Our starting design was a 94-residue minibinder with three helices, and its target was an OmpW family protein from unclassified Alphaproteobacteria.

The target sequence: MKKILLSAAVAALIPASAMAQDGMFKKSAGDILLRGRAVAVVPSEDADLTGAVTGNDMLSIDASVVPELDLTYFLTDNIAVEVIAAVTPHDVQGKKGTVNNADFGNVWLLPPTVTLQYHFDSIEQVAGISPYIGAGLNYTYFFAEDNWNQAVISDVDYGSSWGGALQAGVDIPLTANWALNLDVKKVWINSDVDVTLAGGAKVKADTDINPWLVGVGVGYKF

The starting binder: SRKKMLKFMKDNLEFSLDFMKDYLKKHKDDDDEEIKELYKMVKADYKYTKEFLKEIKKEMKNDDDDAKELMYLFAIHLFLFMITVTFILAAAKR

Backbone model:
């Protein structure tokens, strides 16, 4: 445990030469931009149950706020590819009918997303901000399903998801290499959830998560 | 399930270790100052990822429970590895 935490301290020793450039923040072909964000992941959930319990829009999925790491590579001065990494925990509960207030536990999402982006030229009249839009693909792996009410539920299993993503954001230059970032994504994430009740009865949840990802962060351009 | 989760973590940590091991082998005696600094960073990440893999294997064997702590450690690993890959790519850009 202690030795693993030391890895974060070693990463903070990133060479100072990568941080000491003069000039303006300018996006150019071949540039690499690394961003860290705090991201609110806000589901637009709709889960339809079948089997031992039947009903539409039966589950609620809580939002979460997590750190996100973004690696962006510029193919041209205006076209870039972004890959994000994050893990997001979410609490799930019943929201109506037979399952109202039932505790379906929590689940962790690993939702890597790759987007292709167009970056507009910077707007000097507004602090040199550099807006962008993008679209891409998401794959979500669900893991660590846990902490359900064991008096009622014996197992919960989420299936993986493929979906699309749409994105808009802005970089706000601070120096030649540093920029603040604001980013919004809409990501389509759906899971077929298999729930086993304590008596062995089965429930299938066709779960739409489809979250908005709203982030604020800081980027460094190499 | 816990078993599925630990296997997923184990497989991902092994992938990360293989990637870093190949980098360390390829660049062990490189004289470029930037590459020498990057080598040190990759070696540190490799060392601590290897110890985390040992912890995961221990948890698979002993069936102890602190899934939340393991999730946080795994998230930290993903972020450190992404930073490592970023610096490898940035060095290759030059």
């Amino acid at each position: 445990m202690k030795k693993i935490l030391l890895s974060a301290a070693v990463a903070a020793l990133i060479p100072a030469s990568a941080m000491a450039q003069d000039g303006m923040f300018k996006k150019s072909a071949g540039d690499i931009l690394l961003r860290g964000r705090a991201v609110a992941v806000v589901p637009s959930e709709d889960a339809d149950l079948t089997g031992a319990v039947t009903g539409n829009d039966m589950l609620s999925i809580d939002a979460s706020v997590v750190p996100e790491l973004d690696l962006t590579y510029f193919l041209t001065d205006n076209i870039a590819v972004e890959v994000i990494a994050a893990v997001t925990p979410h609490d799930v509960q019943g929201k109506k009918g037979t399952v109202n207030n039932a505790d379906f536990g929590n689940v962790w999402l690993l939702p890597p997303t790759v987007t292709l982006q167009y970056h507009f030229d910077s707007i000097e009249q507004v602090a040199g901000i550099s807006p962008y839009i993008g679209a891409g693909l998401n794959y979500t792996y669900f893991f660590a399903e846990d902490n359900w009410n064991q008096a009622v539920i014996s197992d919960v299993d989420y299936g993986s998801s493929w979906g699309g993503a749409l994105q808009a954001g802005v970089d706000i230059p601070l120096t030649a290499n540093w920029a603040l970032n604001l980013d919004v994504k809409k990501v389509w994430i759906n899971s077929d959830v298999d729930v086993t009740l304590a008596g062995g009865a089965k429930v299938k949840a066709d779960t739409d998560i489809n979250p908005w990802l709203v982030g604020v962060g800081v980027g460094y351009k190499f | 399930s816990r078993k599925k989760m630990l296997k997923f973590m184990k497989d991902n940590l092994e992938f990360s270790l293989d990637f870093m091991k190949d980098y360390l082998k390829k660049h062990k005696d490189d004289d470029d100052e930037e590459i020498k600094e990057l080598y040190k960073m990759v070696k540190a990440d490799y060392k601590y990822t290897k110890e985390f893999l040992k912890e995961i294997k221990k948890e698979m064997k002993n069936d102890d429970d602190d899934a939340k702590e393991l999730m946080y450690l795994f998230a930290i690993h993903l972020f450190l590895f992404m930073i490592t890959v970023t610096f490898i790519l940035a060095a290759a850009k030059r």

Every structure and binding effect here was computed; none was measured in a laboratory.

The binder's third helix did most of the touching. It lay across the target's strands, from W108 past L69 and L71 to terminal F222, and also met the target's helical N-terminal region. The first helix reached target L110, Y141 and F143, and the second touched target K3. Each mutant was made from, and compared with, the best design so far, which we'll call the reference. Replacements always refer to the binder.

## Mutant 1: A44N and F87Y

A44, in the second helix, had no steady contact, while F87, in the third, rested on target I14 and F222. Binding under these replacements was predicted to be impaired. No reliable pose emerged. A hydroxyl may have been unwelcome among those greasy neighbours, though the asparagine could also have been responsible.

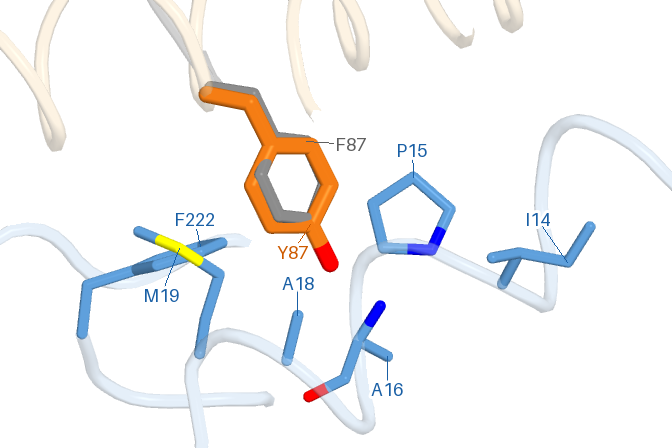
F87Y near target I14, P15, A18 and F222, with the old side chain gray, the new one orange and target residues blue. The close-ups each come from a single predicted structure, whose polar contacts are dashed; the text goes by what most predictions agree on, which may be fewer bonds.

## Mutant 2: K4F and L78V

First-helix K4 formed a salt bridge with target D157, and third-helix L78 grazed target V87 and L110. Against the reference, this mutant lost on predicted affinity. It could not be placed with confidence. Phenylalanine cannot pair with a charge and valine favors helices less than leucine, so either might have mattered.

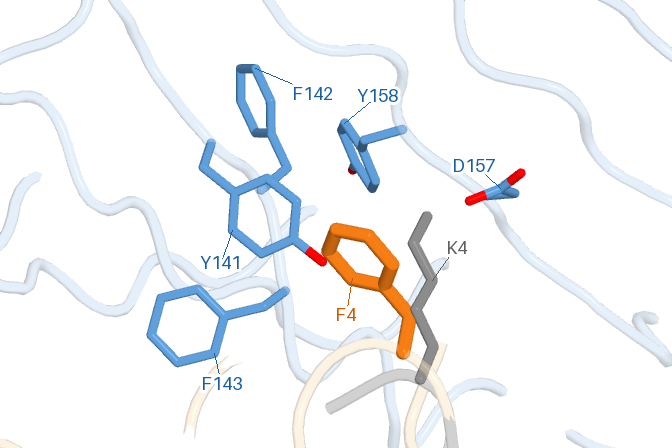
K4F, laid onto the earlier pose, near target Y141, F143 and D157.

## Mutant 3: F52L and F79Y

Second-helix F52 had no lasting contact, and third-helix F79 leaned on target P67. Following these replacements, the modelled complex was far more stable, and both were carried forward.

L52 only brushed target I4. Y79, however, hydrogen-bonded to the backbone of target P67 and V87 and packed against P67, L69 and A86. Binder K93 gained a backbone hydrogen bond to target G30, while binder K4 lost its salt bridge. Tyrosine plausibly helped by anchoring its hydroxyl while keeping the ring's packing, although it was not tested alone.

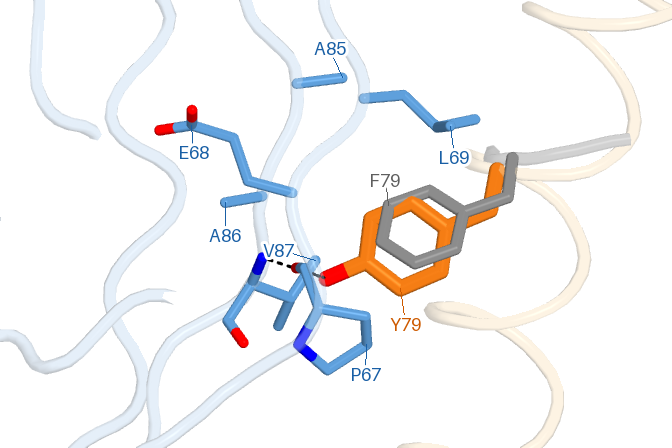
F79Y among target P67, L69, A86 and V87.

## Mutant 4: D45E and Y79L

Second-helix D45 just reached target A11, and Y79 held the contacts we just saw. Predicted binding was severely impaired. There was no trustworthy pose to inspect. Leucine has neither ring nor hydroxyl, which suggested a lost anchor, but the longer glutamate may have contributed.

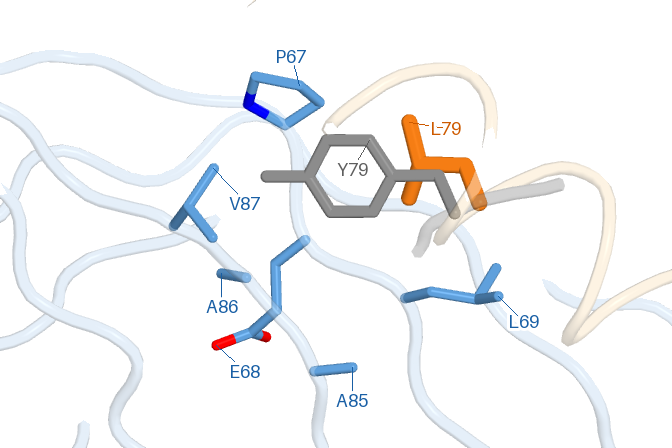
Y79L near target P67, L69, A86 and V87.

## Mutant 5: R2H and F8L

Both sites lay in the first helix, R2 without steady contact and F8 against target L110 and Y141. This mutant fell behind the reference on computed affinity. Neither new residue held the target, although binder M82 gained target V83 and binder K93 hydrogen-bonded to the backbone of target F222. Leucine perhaps covered that hydrophobic patch less well than a ring.

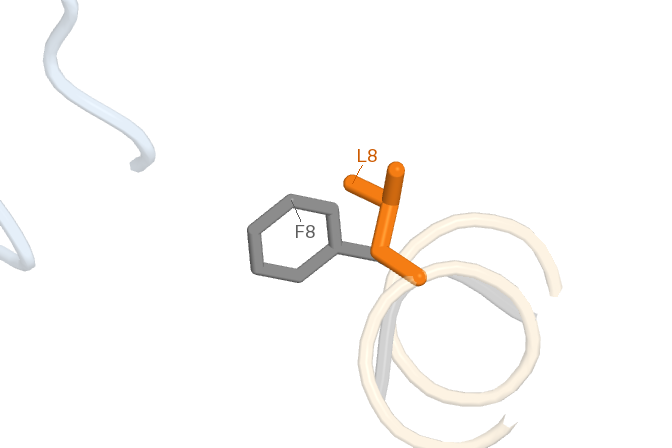
F8L, with the old binder laid onto the new pose and no target residue close enough to draw.

## Mutant 6: E55S and Y79I

Second-helix E55 lay against target I4, while Y79 bonded to the backbone of target P67 and V87. Afterwards, the complex was predicted to be much less stable. Its pose was uncertain. Like leucine, isoleucine cannot make side-chain hydrogen bonds, a likely common cause, though shortening E55 may also have cost packing.

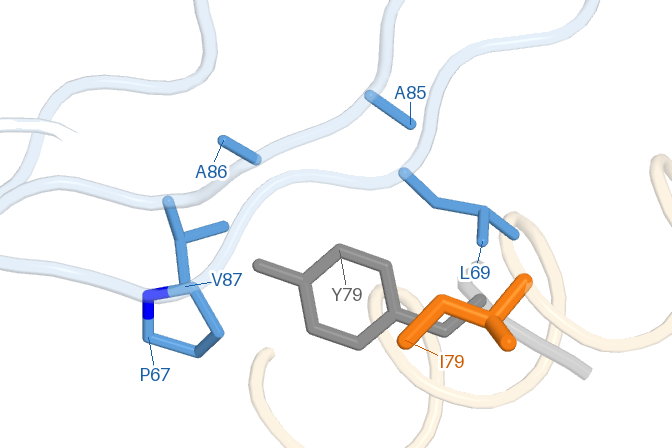
Y79I beside target P67, L69, A86 and V87.

## Mutant 7: Y23F and L52F

First-helix Y23 had no steady contact, and L52 skimmed target I4. Modelled binding was impaired. Neither phenylalanine engaged the target. So small a change in contacts did not explain the loss, which may have arisen within the binder.

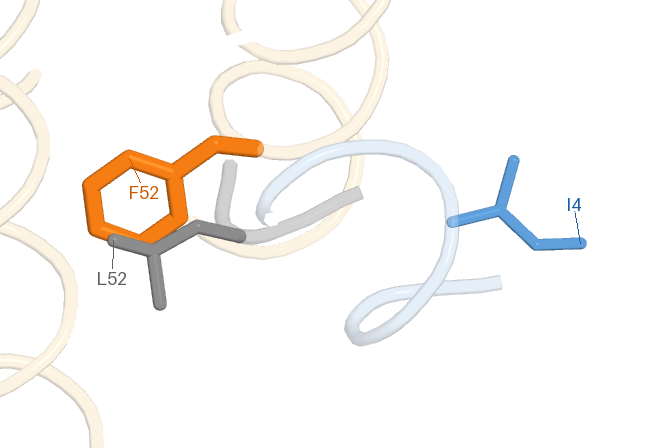
L52F next to target I4.

## Mutant 8: F8L and A44K

F8 sat on target L110 and Y141, and A44 by now nestled against target V10 and A11. The reference beat this mutant on predicted affinity. L8 kept only Y141, and K44 made no lasting contact. Leucine again seemed a poorer fit, and a long, charged lysine probably did not suit alanine's nonpolar spot.

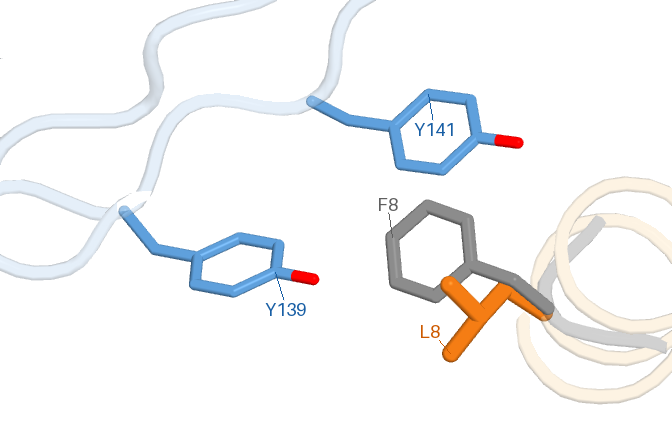
F8L near target Y139 and Y141, with the old binder laid onto the new pose.

## Mutant 9: L73V and R94Y

Third-helix L73 packed against target M1 and I4, while terminal R94 had no steady partner. With these replacements, the computed complex was far less stable. The pose shifted, and neither new residue held the target. Shorter valine may have failed to reach the target's N-terminus, but the tyrosine's role could not be separated.

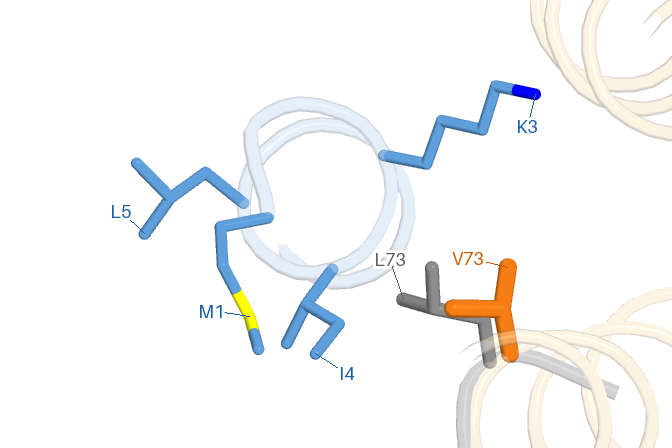
L73V near target M1, K3, I4 and L5.

## Mutant 10: R2N and K93R

R2 had no stable contact. K93, late in the third helix, packed on target G30, hydrogen-bonded to its backbone and formed a salt bridge with target D31. Predicted binding was essentially preserved, and the reference stayed. N2 grazed target D146. R93 kept the backbone bond and packed on target I32 without the salt bridge, suggesting that the charge pair was replaceable.

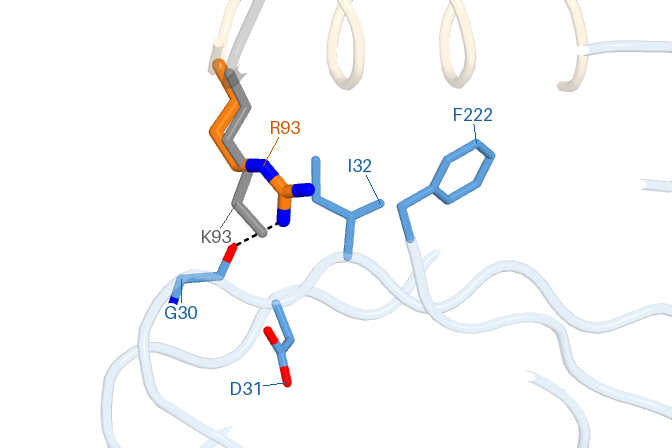
K93R with target G30, D31, I32 and F222.

## Mutant 11: Y48H and F87W

Second-helix Y48 covered target I4, S7 and A8, and F87 touched target I14 and F222. Against the reference, this mutant lost on modelled affinity. H48 met target L5 and A8, W87 traded target I14 for P15, A18 and Y220 while keeping F222, and binder K93 lost its salt bridge. The bulkier tryptophan or the more polar histidine may have disturbed the fit.

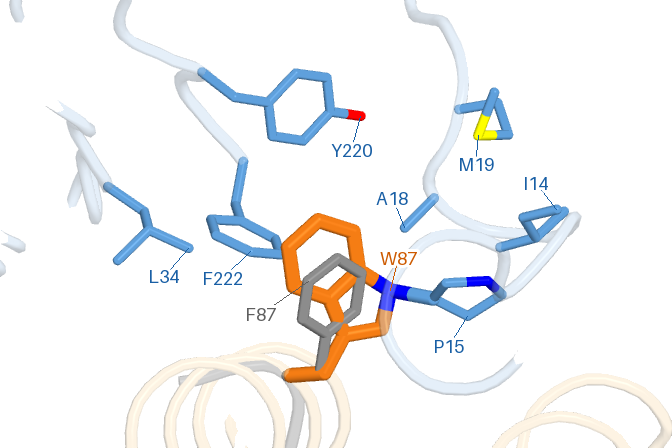
F87W among target I14, P15, A18, Y220 and F222.

## Mutant 12: Y72L and M82I

In the third helix, Y72 rested on target W108, and M82 stretched across target L69, D70 and L71. The resulting complex was predicted to be less stable. L72 scarcely reached W108, and I82 touched only target L69 and A85. Losing either the aromatic pairing or methionine's flexible reach could have accounted for it.

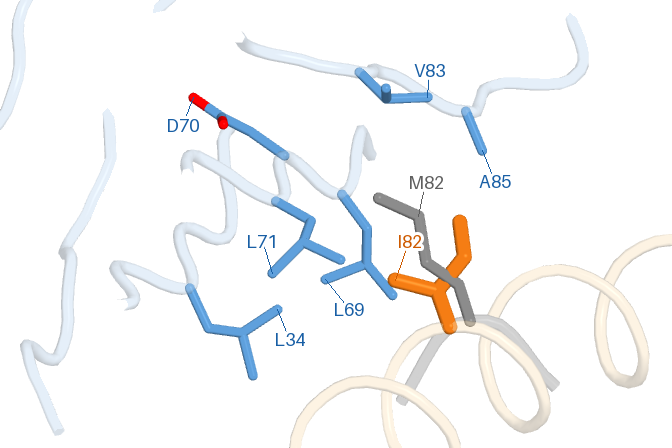
M82I near target L69, D70, L71 and A85.

## Mutant 13: D65H and K68H

D65 lay in the loop before the third helix and K68 early in that helix, neither with a steady contact. Predicted binding improved, and this pair entered the reference. H65 stayed clear of the target, but H68 packed against target W108 and E145 and hydrogen-bonded to E145. A polar ring plausibly suited adjoining aromatic and acidic residues, although an indirect contribution from H65 remained possible.

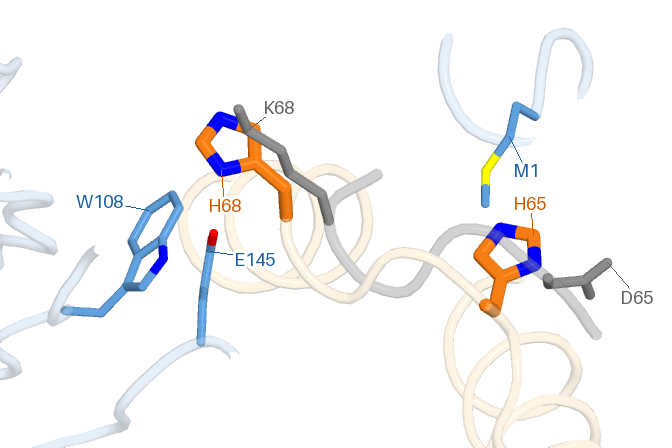
K68H and D65H, with target M1, W108 and E145.

## Mutant 14: M82Y and F87V

M82 spanned target L69, D70 and L71, while F87 now contacted target I14, P15, A18 and F222. This mutant lost heavily to the reference on predicted affinity.

Y82 kept methionine's partners, added target A85 and hydrogen-bonded to the backbone of target L71 and V83. Binder E51 and K93 picked up target I4 and I32, respectively. But V87 lost its hold, and binder T86 left target F222. Emptying phenylalanine's site probably outweighed the gains, unless the tyrosine itself strained the fit.

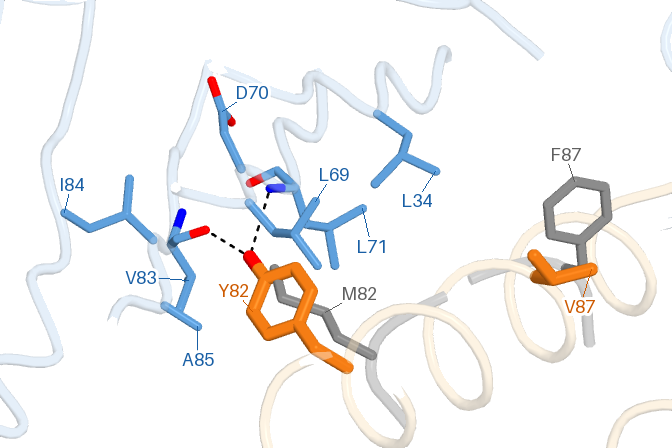
M82Y among target L69, D70, L71, V83 and A85.

## Mutant 15: A90F and R94L

Third-helix A90 sat against target F222, and R94 lightly touched target S17 and F222. Following these replacements, the modelled complex was less stable. F90 found no partner beyond F222, and L94 had no steady contact. The ring may have crowded the site, or the arginine's light touch may have mattered.

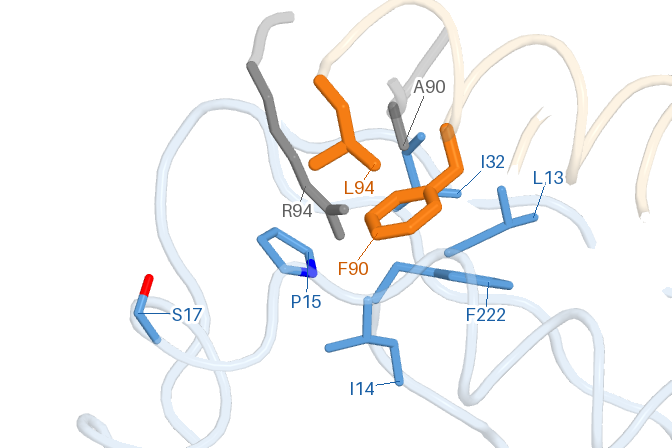
A90F and R94L near target I14, S17, I32 and F222.

## Mutant 16: S1G and E69A

Terminal S1 grazed target D157, and third-helix E69 lay against target M1. Computed binding was roughly preserved, leaving the reference in place. G1 still grazed D157, A69 lost M1, and binder M82 exchanged target D70 for V83 and A85. Neither original side chain appeared essential.

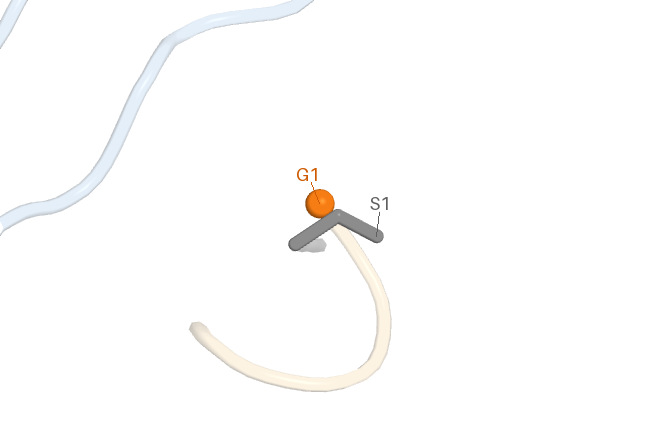
S1G, with no target residue near enough to draw.

## Mutant 17: F74Y and A90D

Third-helix F74 brushed target L110, and A90 touched target F222. This mutant about tied on predicted affinity and was not kept. Y74 settled onto L110, D90 retained F222, and binder M82 added target L34, V83 and I84. The extra packing may have offset a cost of aspartate, or both replacements may have been neutral.

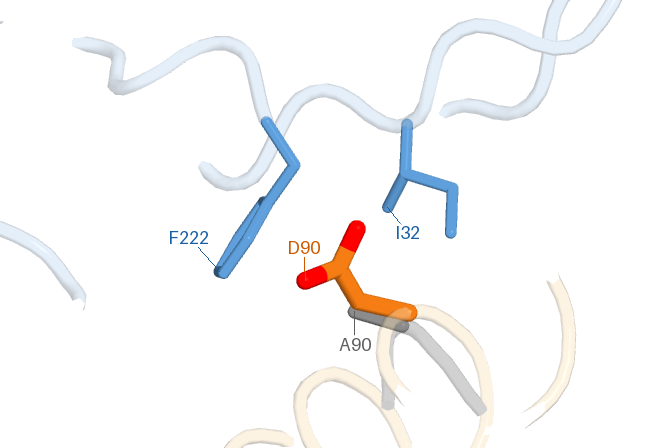
A90D beside target I32 and F222.

## Mutant 18: M20L and L52F

First-helix M20 had no steady contact, and L52 skimmed target I4. The complex was then predicted to be more stable, and both replacements were kept. Neither new residue engaged the target, though binder M82 gained target V83. The contacts hardly explained the gain. Since L52F had accompanied a loss with Y23F, its partner or background apparently mattered, perhaps through the binder's internal packing.

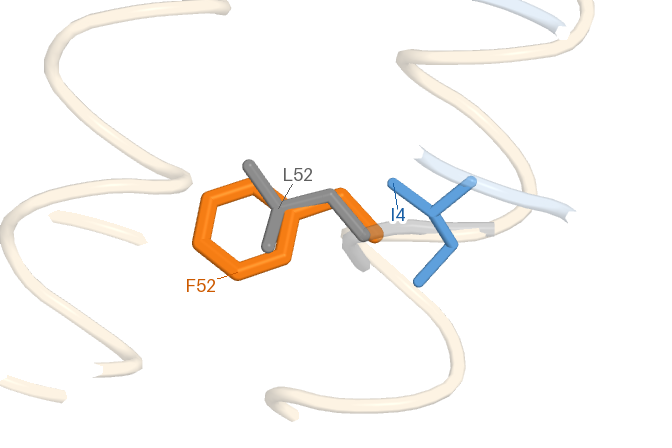
L52F beside target I4.

## What the predictions favored

Mutant 18 was the best overall, with far stronger predicted binding than the start and a confidently modelled interface. It carried M20L, D65H, K68H and F79Y, with position 52 back to phenylalanine.

The final binder: SRKKMLKFMKDNLEFSLDFLKDYLKKHKDDDDEEIKELYKMVKADYKYTKEFLKEIKKEMKNDDHDAHELMYLFAIHLYLFMITVTFILAAAKR

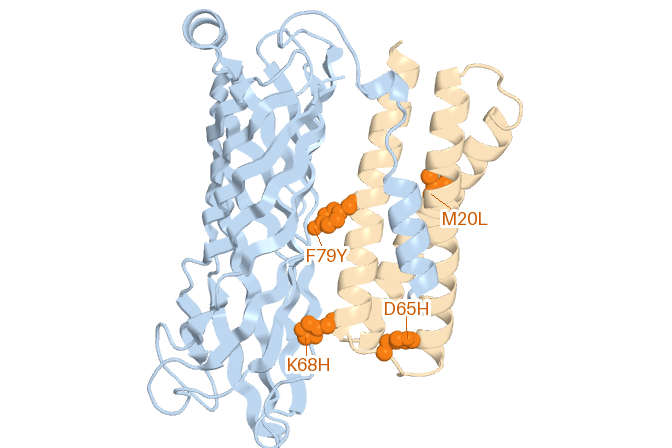
The whole final complex, with the target pale blue, the binder pale orange and side chains that differ from the start as orange spheres.

Replacements always came in pairs, so single-position preferences were inferences. The predictions favored a largely hydrophobic third helix with well-placed polar anchors. The strongest case was for binder Y79, whose ring packed on target P67 and L69 and whose hydroxyl could reach the backbone. Binder H68 offered a polar ring to target W108 and E145.

Around those anchors, the models favored phenylalanine at binder 87 for target I14, P15, A18 and F222, flexible methionine at 82 across target L69 to L71, and an aromatic at 72 for target W108. They also favored binder F8 against target L110 and Y141, with binder L73, Y48 and small A44 along the target's N-terminal region. Binder positions 1, 2, 69, 74 and 93 tolerated some change, and 90 accepted aspartate.

The predictions argued against aliphatic residues at binder 79, against shortening 8, 72 or 73, against bulk at 44 or 90, and against every alternative tried at 82 and 87. Extra contacts alone were not enough when a well-fitted hydrophobic side chain was given up.